# Exploring a minibinder against an Aha1-like domain

The target was an actinomycete Activator of Hsp90 ATPase homologue 1/2-like C-terminal domain-containing protein: MGYASFTNWRRLNGDPDLIWHAFTHPSESTQYEEHKTETVLAPDFAMDAGHSWDSKHGEECDFDVVRWTITRHVPNRVFEFTGKQRGIRQNVTLTMDPTDDGYILTETIRFRPAFAGKPGAHLLTWLMLATGVLAKVGDDHGESLDLLEQHLAAL

The 64-residue starting binder, the first parent, was: SKNDTEPVVFEDFDPDLDRAFGFGADDDDSDFLDHLPTIAAFLDGDKDRARDLLADALLGPRRR

Here is the predicted structure of the unmutated complex.
Amino acid sequence: MGYASFTNWRRLNGDPDLIWHAFTHPSESTQYEEHKTETVLAPDFAMDAGHSWDSKHGEECDFDVVRWTITRHVPNRVFEFTGKQRGIRQNVTLTMDPTDDGYILTETIRFRPAFAGKPGAHLLTWLMLATGVLAKVGDDHGESLDLLEQHLAAL
Amino acid sequence: SKNDTEPVVFEDFDPDLDRAFGFGADDDDSDFLDHLPTIAAFLDGDKDRARDLLADALLGPRRR
């Protein structure tokens, strides 16, 4: 089964623990919209593989709930989670890599239609490429990384 | 550049990639029907509308 993806990256300096916290907790750095992504955690949630949280996207009467399940977490190195919205699975991989001059943050998001009928999944994957929707969504996520950088610079 | 979009090549399942997408729930062909308006818009030549409809399925209702 094929997939479509985009990657955003930024080079920055600072305290790696603060950077990683902000990167893995975007509500602390990207709250600027009229609509908020609402995060719901179970009382026993931990940032470990197999744990999940829900995010609520949209308005009170017309919203999607996406359950994100952590697939791996190595503090200050990688945070990976997956979810499904309207039959399209997403994998989000966040990494932080040390360099001589600081750190490189990378966000890669991969999309795969999760339909039993392979031809329909292939068609929708192709439509994601042909419509340019991934560039549009990728730009939105890049703006979120810009806000993350602004947040960190203000500390 | 800050953004890359990798083109999707036709690929078979890969165990490492399948694990990266998480554990499979039953796939449901009825979810495909949610995308019929997108397909119709694209076939009608309205690529911008097809893109906007698809974007809603990737990020929920449009947020800005």

The site spanned the target's N-terminal strand, the region around Arg86 and Arg89, and a greasy helical surface from Leu123 to Val137. Every structure and binding effect here was a computational prediction, not a measurement. All swaps were in the binder, and target residues are labelled as such.

## Mutant 1

Asp4Thr and Glu6Arg replaced residues that grazed the target's N-terminal strand, while Ala25Asp and Leu33Ala changed ones without steady contacts. Predicted affinity held level, and the parent stayed. Thr4 and Arg6 also only brushed that strand, and the others remained unengaged, so there was apparently little to gain or lose.

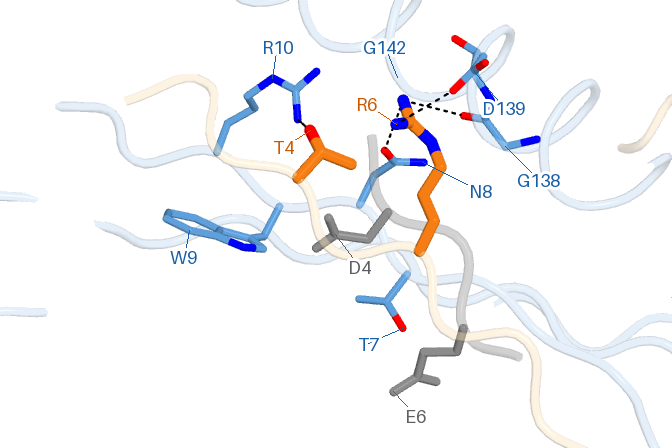
Glu6Arg and Asp4Thr near target Thr7 to Arg10, with the old binder overlaid on the new pose (old side chains gray, new orange, target blue). Dashes in these pictures mark polar contacts in a single prediction; the text counts only contacts that most of the models share.

## Mutant 2

Lys2Glu, Glu6Ser and Leu59Glu altered residues lying against target Arg10, near Ser5 and against Val137, respectively. The predicted effect was neutral, so none was kept. Glu2 lost its contact, Ser6 paired backbones with target Thr7, and Glu59 hydrogen-bonded to target His57. Gains and losses may have cancelled.

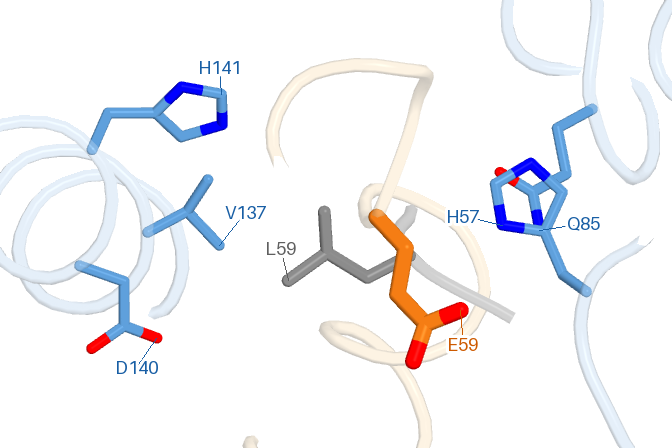
Leu59Glu beside target His57 and Val137.

## Mutant 3

Asp4Pro and Pro7Lys changed largely unengaged residues. Phe42Tyr altered a helix residue resting on target Trp126, Leu127, Ala130 and Thr131, and Leu59Gln one touching target Val137.

The combination was computed to be favorable and became the parent. Tyr42 kept the aromatic packing, Gln59 hydrogen-bonded to target His57, and Pro4 met target Gly138 and Asp139. Lys7 and Thr5 formed backbone bonds with the target's strand. Unlike proline, lysine has a backbone NH to donate, which may have helped the pairing.

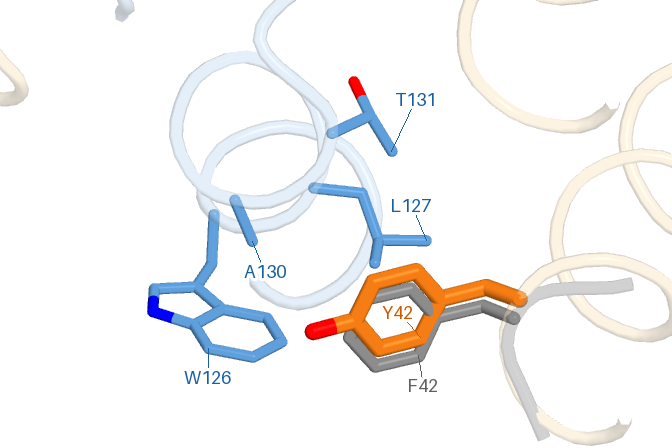
Phe42Tyr against target Trp126, Leu127, Ala130 and Thr131.

## Mutant 4

Before Lys2Tyr, Phe10Asn and Asp29Trp, Lys2 grazed target Arg10, Phe10 lay on target His122 and Thr125, and Asp29 bonded to the backbone of target Ala116 and Gly117. The calculation showed no real preference, leaving the parent in place. Asn10 barely reached the target, but Tyr2 and Trp29 leaned on target Arg10 and Lys118, perhaps compensating.

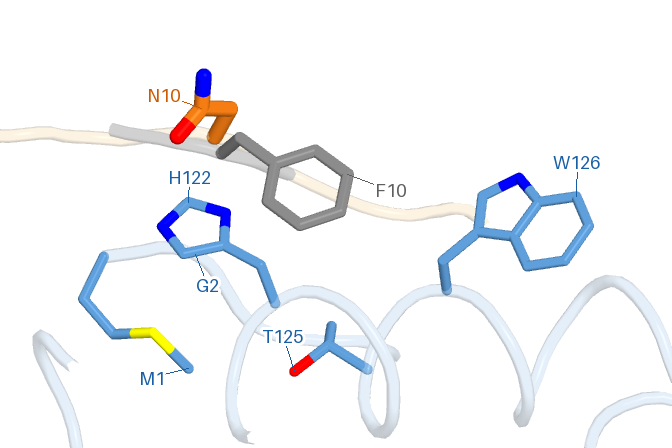
Phe10Asn near target Met1, His122 and Thr125.

## Mutant 5

Val9Arg changed a strand residue paired with target Tyr3, Ala50Ser one skimming target Thr131, and Leu58Phe one nestled among target Ile88, Phe111 and Val133. Predicted affinity fell, and the mutant was dropped. The pose shifted, with Arg9 pairing with target Ser5 and Phe58 reaching further hydrophobic residues. The larger ring may have fitted poorly, though the strand swap could also explain the result.

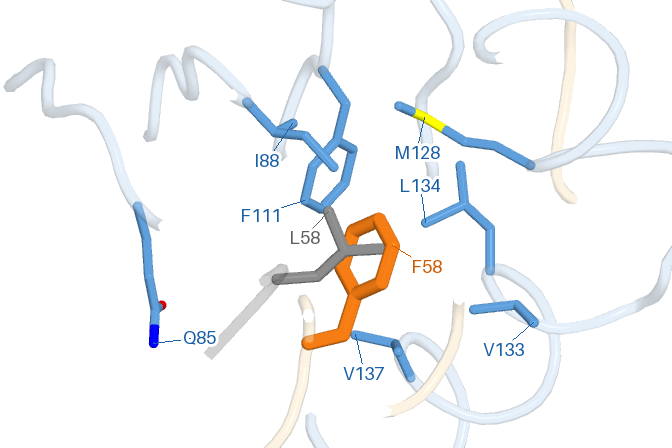
Leu58Phe among target Ile88, Phe111 and Val133.

## Mutant 6

Leu17Ile, Tyr42Arg and Arg63Tyr replaced residues that touched target Tyr3, covered the target's Trp126 patch and bonded to target Thr24's backbone, respectively. The predicted effect was strongly negative, so the parent remained. No reliable pose emerged to explain why, although a charged arginine would plausibly suit that greasy patch poorly.

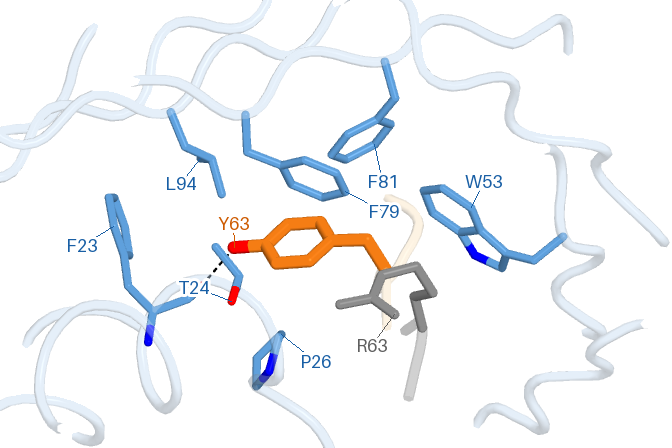
Arg63Tyr with target Thr24, Pro26 and Trp53.

## Mutant 7

The swaps were Glu6Phe, Ala20Asp, Asp56Glu and Arg63Asn. Glu6 had rested on target Leu134 and Ala135, while the others hydrogen-bonded to target Asn91, Gln85 and Thr24, in order. Expected affinity was essentially unchanged, and nothing carried forward. Asp20 and Glu56 formed salt bridges with target Arg110 and Arg86, but Asp20 also approached target Glu80, where repulsion may have offset the gain.

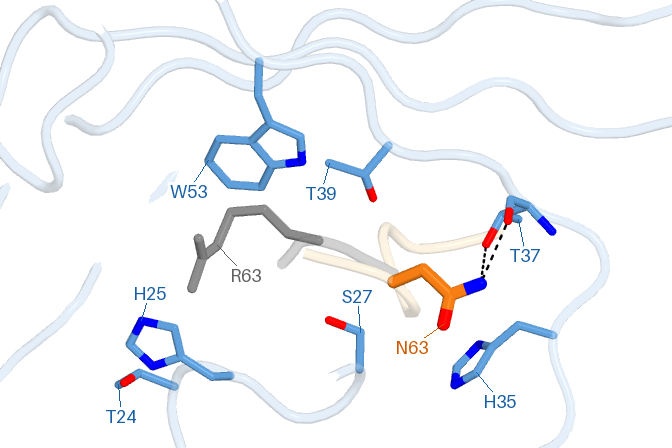
Arg63Asn near target Thr24, Ser27 and Thr39.

## Mutant 8

Asp29Pro replaced the partner of target Ala116 and Gly117, Asp31Glu a residue against target Gly87 and Phe115, and Leu58Lys the occupant of the hydrophobic pocket. The calculation heavily disfavored this set, which was discarded. Glu31 gained a salt bridge to target Lys84, but Pro29 lost the hydrogen bonding and Lys58 left target Ile88 and Val133. Putting a charge in that pocket was probably costly.

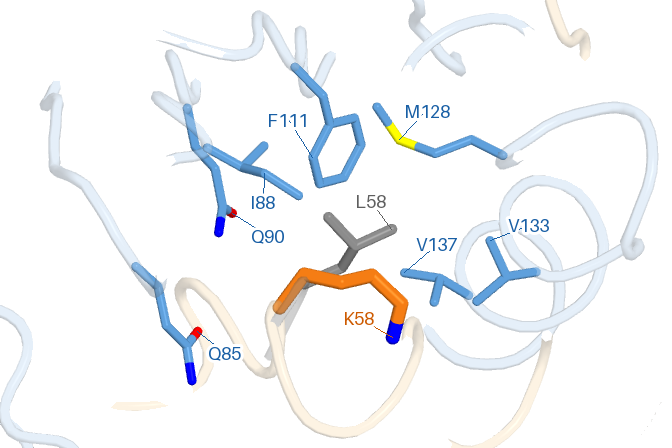
Leu58Lys among target Ile88, Phe111 and Val137.

## Mutant 9

Gly22Gln altered a loop residue near target Arg89, and Asp26Tyr one salt-bridged to target Lys84 and Arg89. His35Asp changed a residue that bonded to target Arg86's backbone and touched Ile88, Phe115 and Leu124.

Predicted affinity plunged, and the parent stood. The complex could not be modelled with confidence, so the cause was unclear. A carboxylate beside hydrophobic residues and the loss of a flexible glycine were both suspects.

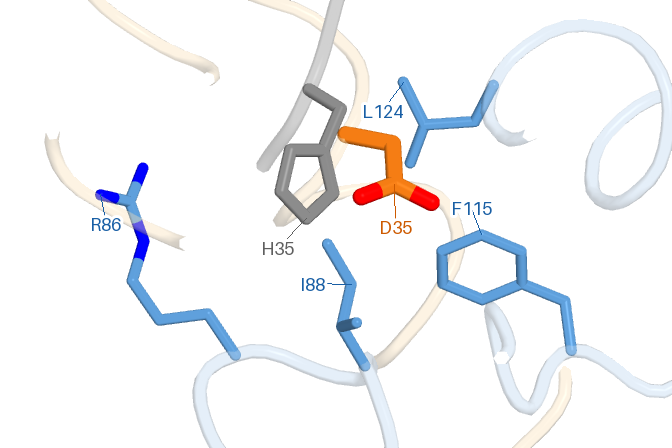
His35Asp near target Arg86, Ile88 and Leu124, with the mutant overlaid on the earlier pose.

## Mutant 10

Thr5Val changed a residue paired with target Thr7, and Phe21Tyr one spread across target Tyr3, Asn91, Arg110 and their neighbors. Asp31Glu was tried again beside target Gly87.

These swaps were expected to enhance affinity and formed the next parent. Val5 settled on target Phe6, Ala135 and Gly138, Tyr21 hydrogen-bonded to target Arg110, and Glu31 again bridged to target Lys84. Any could have helped, and Glu31 now looked an unlikely cause of mutant 8's decline.

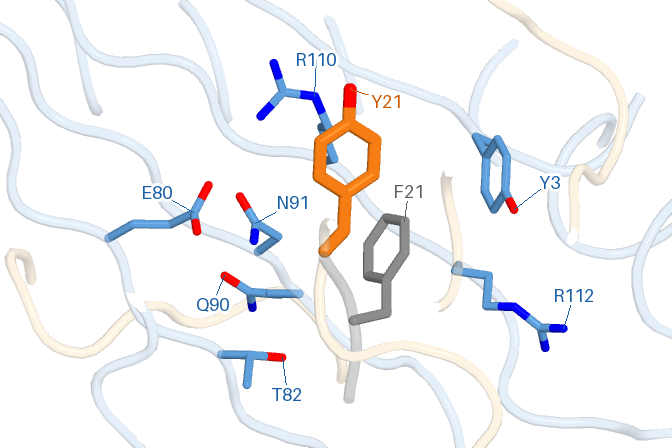
Phe21Tyr beside target Tyr3, Asn91 and Arg110.

## Mutant 11

Glu11Trp replaced a strand residue paired with target Gly2 and Tyr3. Asp12Trp and Lys47Ser changed residues that only skimmed the target. The computed effect was negligible, so the parent was retained. Trp11 traded its backbone pairing for contact with target Thr125 and Trp126, apparently an even exchange, while Trp12 and Ser47 stayed peripheral.

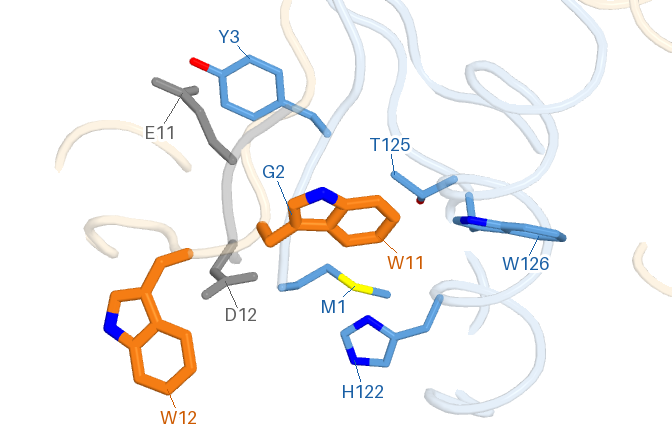
Glu11Trp and Asp12Trp near target Gly2, Tyr3 and Trp126.

## Mutant 12

Glu6Asp shortened a residue touching target Thr7 and Trp9, and Val8Ile enlarged one grazing target Leu134. Asp26Pro removed the acid bridging to target Lys84 and Arg89.

Predicted affinity rose, making this the parent. Asp6 hydrogen-bonded along the target's strand and formed a salt bridge with target Arg10, Ile8 packed against target Leu134 and Ala135, and Pro26 met target Ala116. A snugger strand may have been responsible. Asp26's charge was evidently dispensable here, so losing it probably did not explain mutant 9.

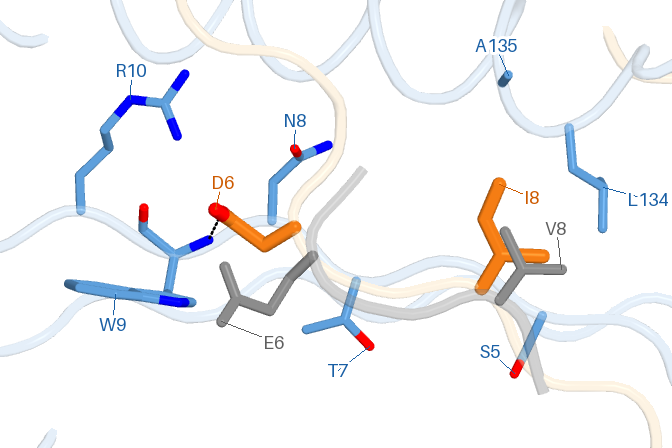
Glu6Asp and Val8Ile near target Arg10, Leu134 and Ala135.

## Mutant 13

Phe13Met, Tyr42Ser and Pro61Ser each removed a ring. Phe13 had sat among target Tyr3, Arg112 and His122, Tyr42 on the target's Trp126 patch, and Pro61 against target Trp68, Phe81 and Val92.

The result was computed to be very unfavorable and was not adopted. Met13 kept only target Tyr3 and Ser42 scarcely touched target Leu127, though Ser61 hydrogen-bonded to target Gln90. Lost nonpolar packing seemed the likeliest cause.

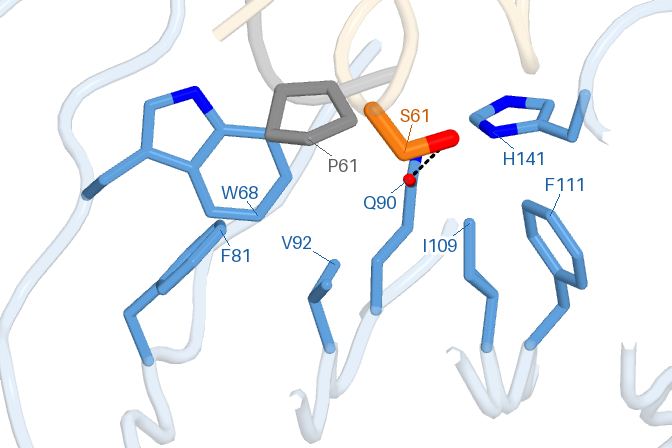
Pro61Ser near target Trp68, Phe81 and Gln90.

## Mutant 14

Val5Ala and Asp29Ala trimmed residues engaging target Phe6 and the Ala116 loop, respectively. Asp56Trp and Arg63Phe put aromatics where the parent bonded to target Gln85 and brushed Pro26.

The predicted effect was negative, and the parent stayed. Both aromatics found packing partners, but Ala5 disengaged, Ala29 lost its hydrogen bonding, and Asp6 stopped pairing with target Thr7. Those losses may have outweighed the added surface.

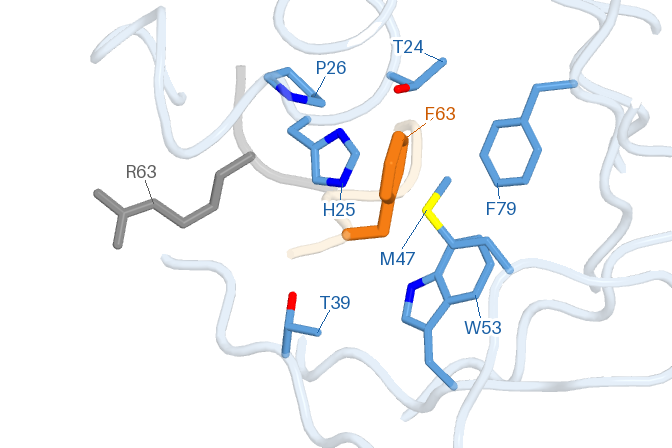
Arg63Phe near target Pro26, Trp53 and Phe79, with the old binder overlaid on the new pose.

## Mutant 15

Glu31Gln neutralized the partner of target Lys84, Gly60Asp changed a residue backbone-bonded to target His57, and Arg63Lys one grazing target Pro26. Predicted affinity scarcely moved, so none was kept. Gln31 lost the salt bridge but retained its other contacts, suggesting that the charge was not essential. Asp60 rested on target His141, and Lys63 remained marginal.

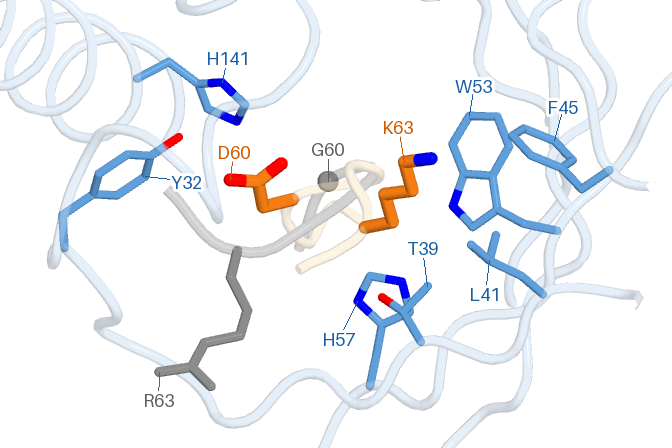
Arg63Lys and Gly60Asp near target Thr39, His57 and His141, with the old binder overlaid on the new pose.

## Mutant 16

Phe13Trp, Ala25Leu and Leu58Trp enlarged residues that sat by target Tyr3 and Arg112, bonded through the backbone to target Arg89, and filled the target's Phe111 pocket, respectively. The set was expected to reduce affinity sharply and was rejected. Leu25 kept its bond and both tryptophans remained well surrounded, so the contacts offered little explanation. Crowding was possible, given mutant 5.

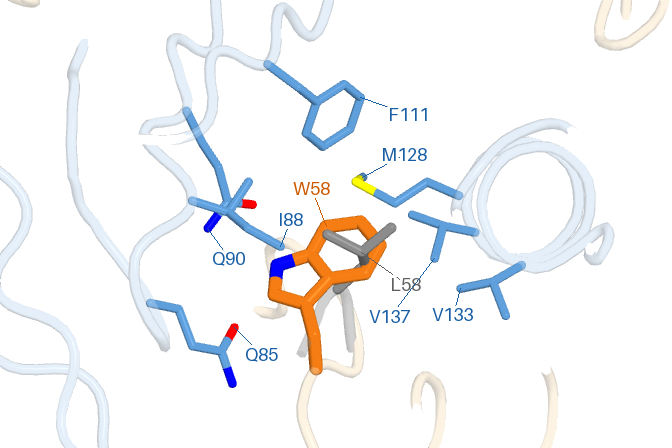
Leu58Trp among target Ile88, Phe111 and Val133, with the old binder overlaid on the new pose.

## What the target wanted

The best design was mutant 12, which included the swaps from mutants 3 and 10. It had a confidently modelled interface and far better predicted binding than the start.

Its sequence was: SKNPVDKIVFEDFDPDLDRAYGFGAPDDDSEFLDHLPTIAAYLDGDKDRARDLLADALQGPRRR

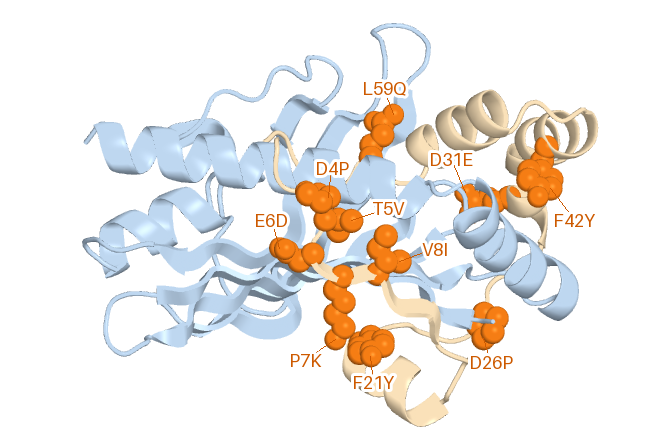
The final complex, with the target pale blue, the binder pale orange and side chains changed from the start as orange spheres.

No swap was tested alone, so preferences at single positions were inferences. The predictions favored a binder strand paired with the target's N-terminal strand, with Val5 and Ile8 supplying nonpolar packing and Asp6 facing target Arg10. They also favored Phe13 near target Tyr3, Tyr21 by target Arg110, an aromatic at 42 over the target's Trp126 patch, and leucine at 58 in the target's Phe111 pocket.

The calculations disfavored sets that put charge at binder positions 35, 42 or 58, shrank Tyr42, replaced Phe13 or enlarged Leu58. Extra salt bridges and large aromatics at the rim brought no dependable predicted gain.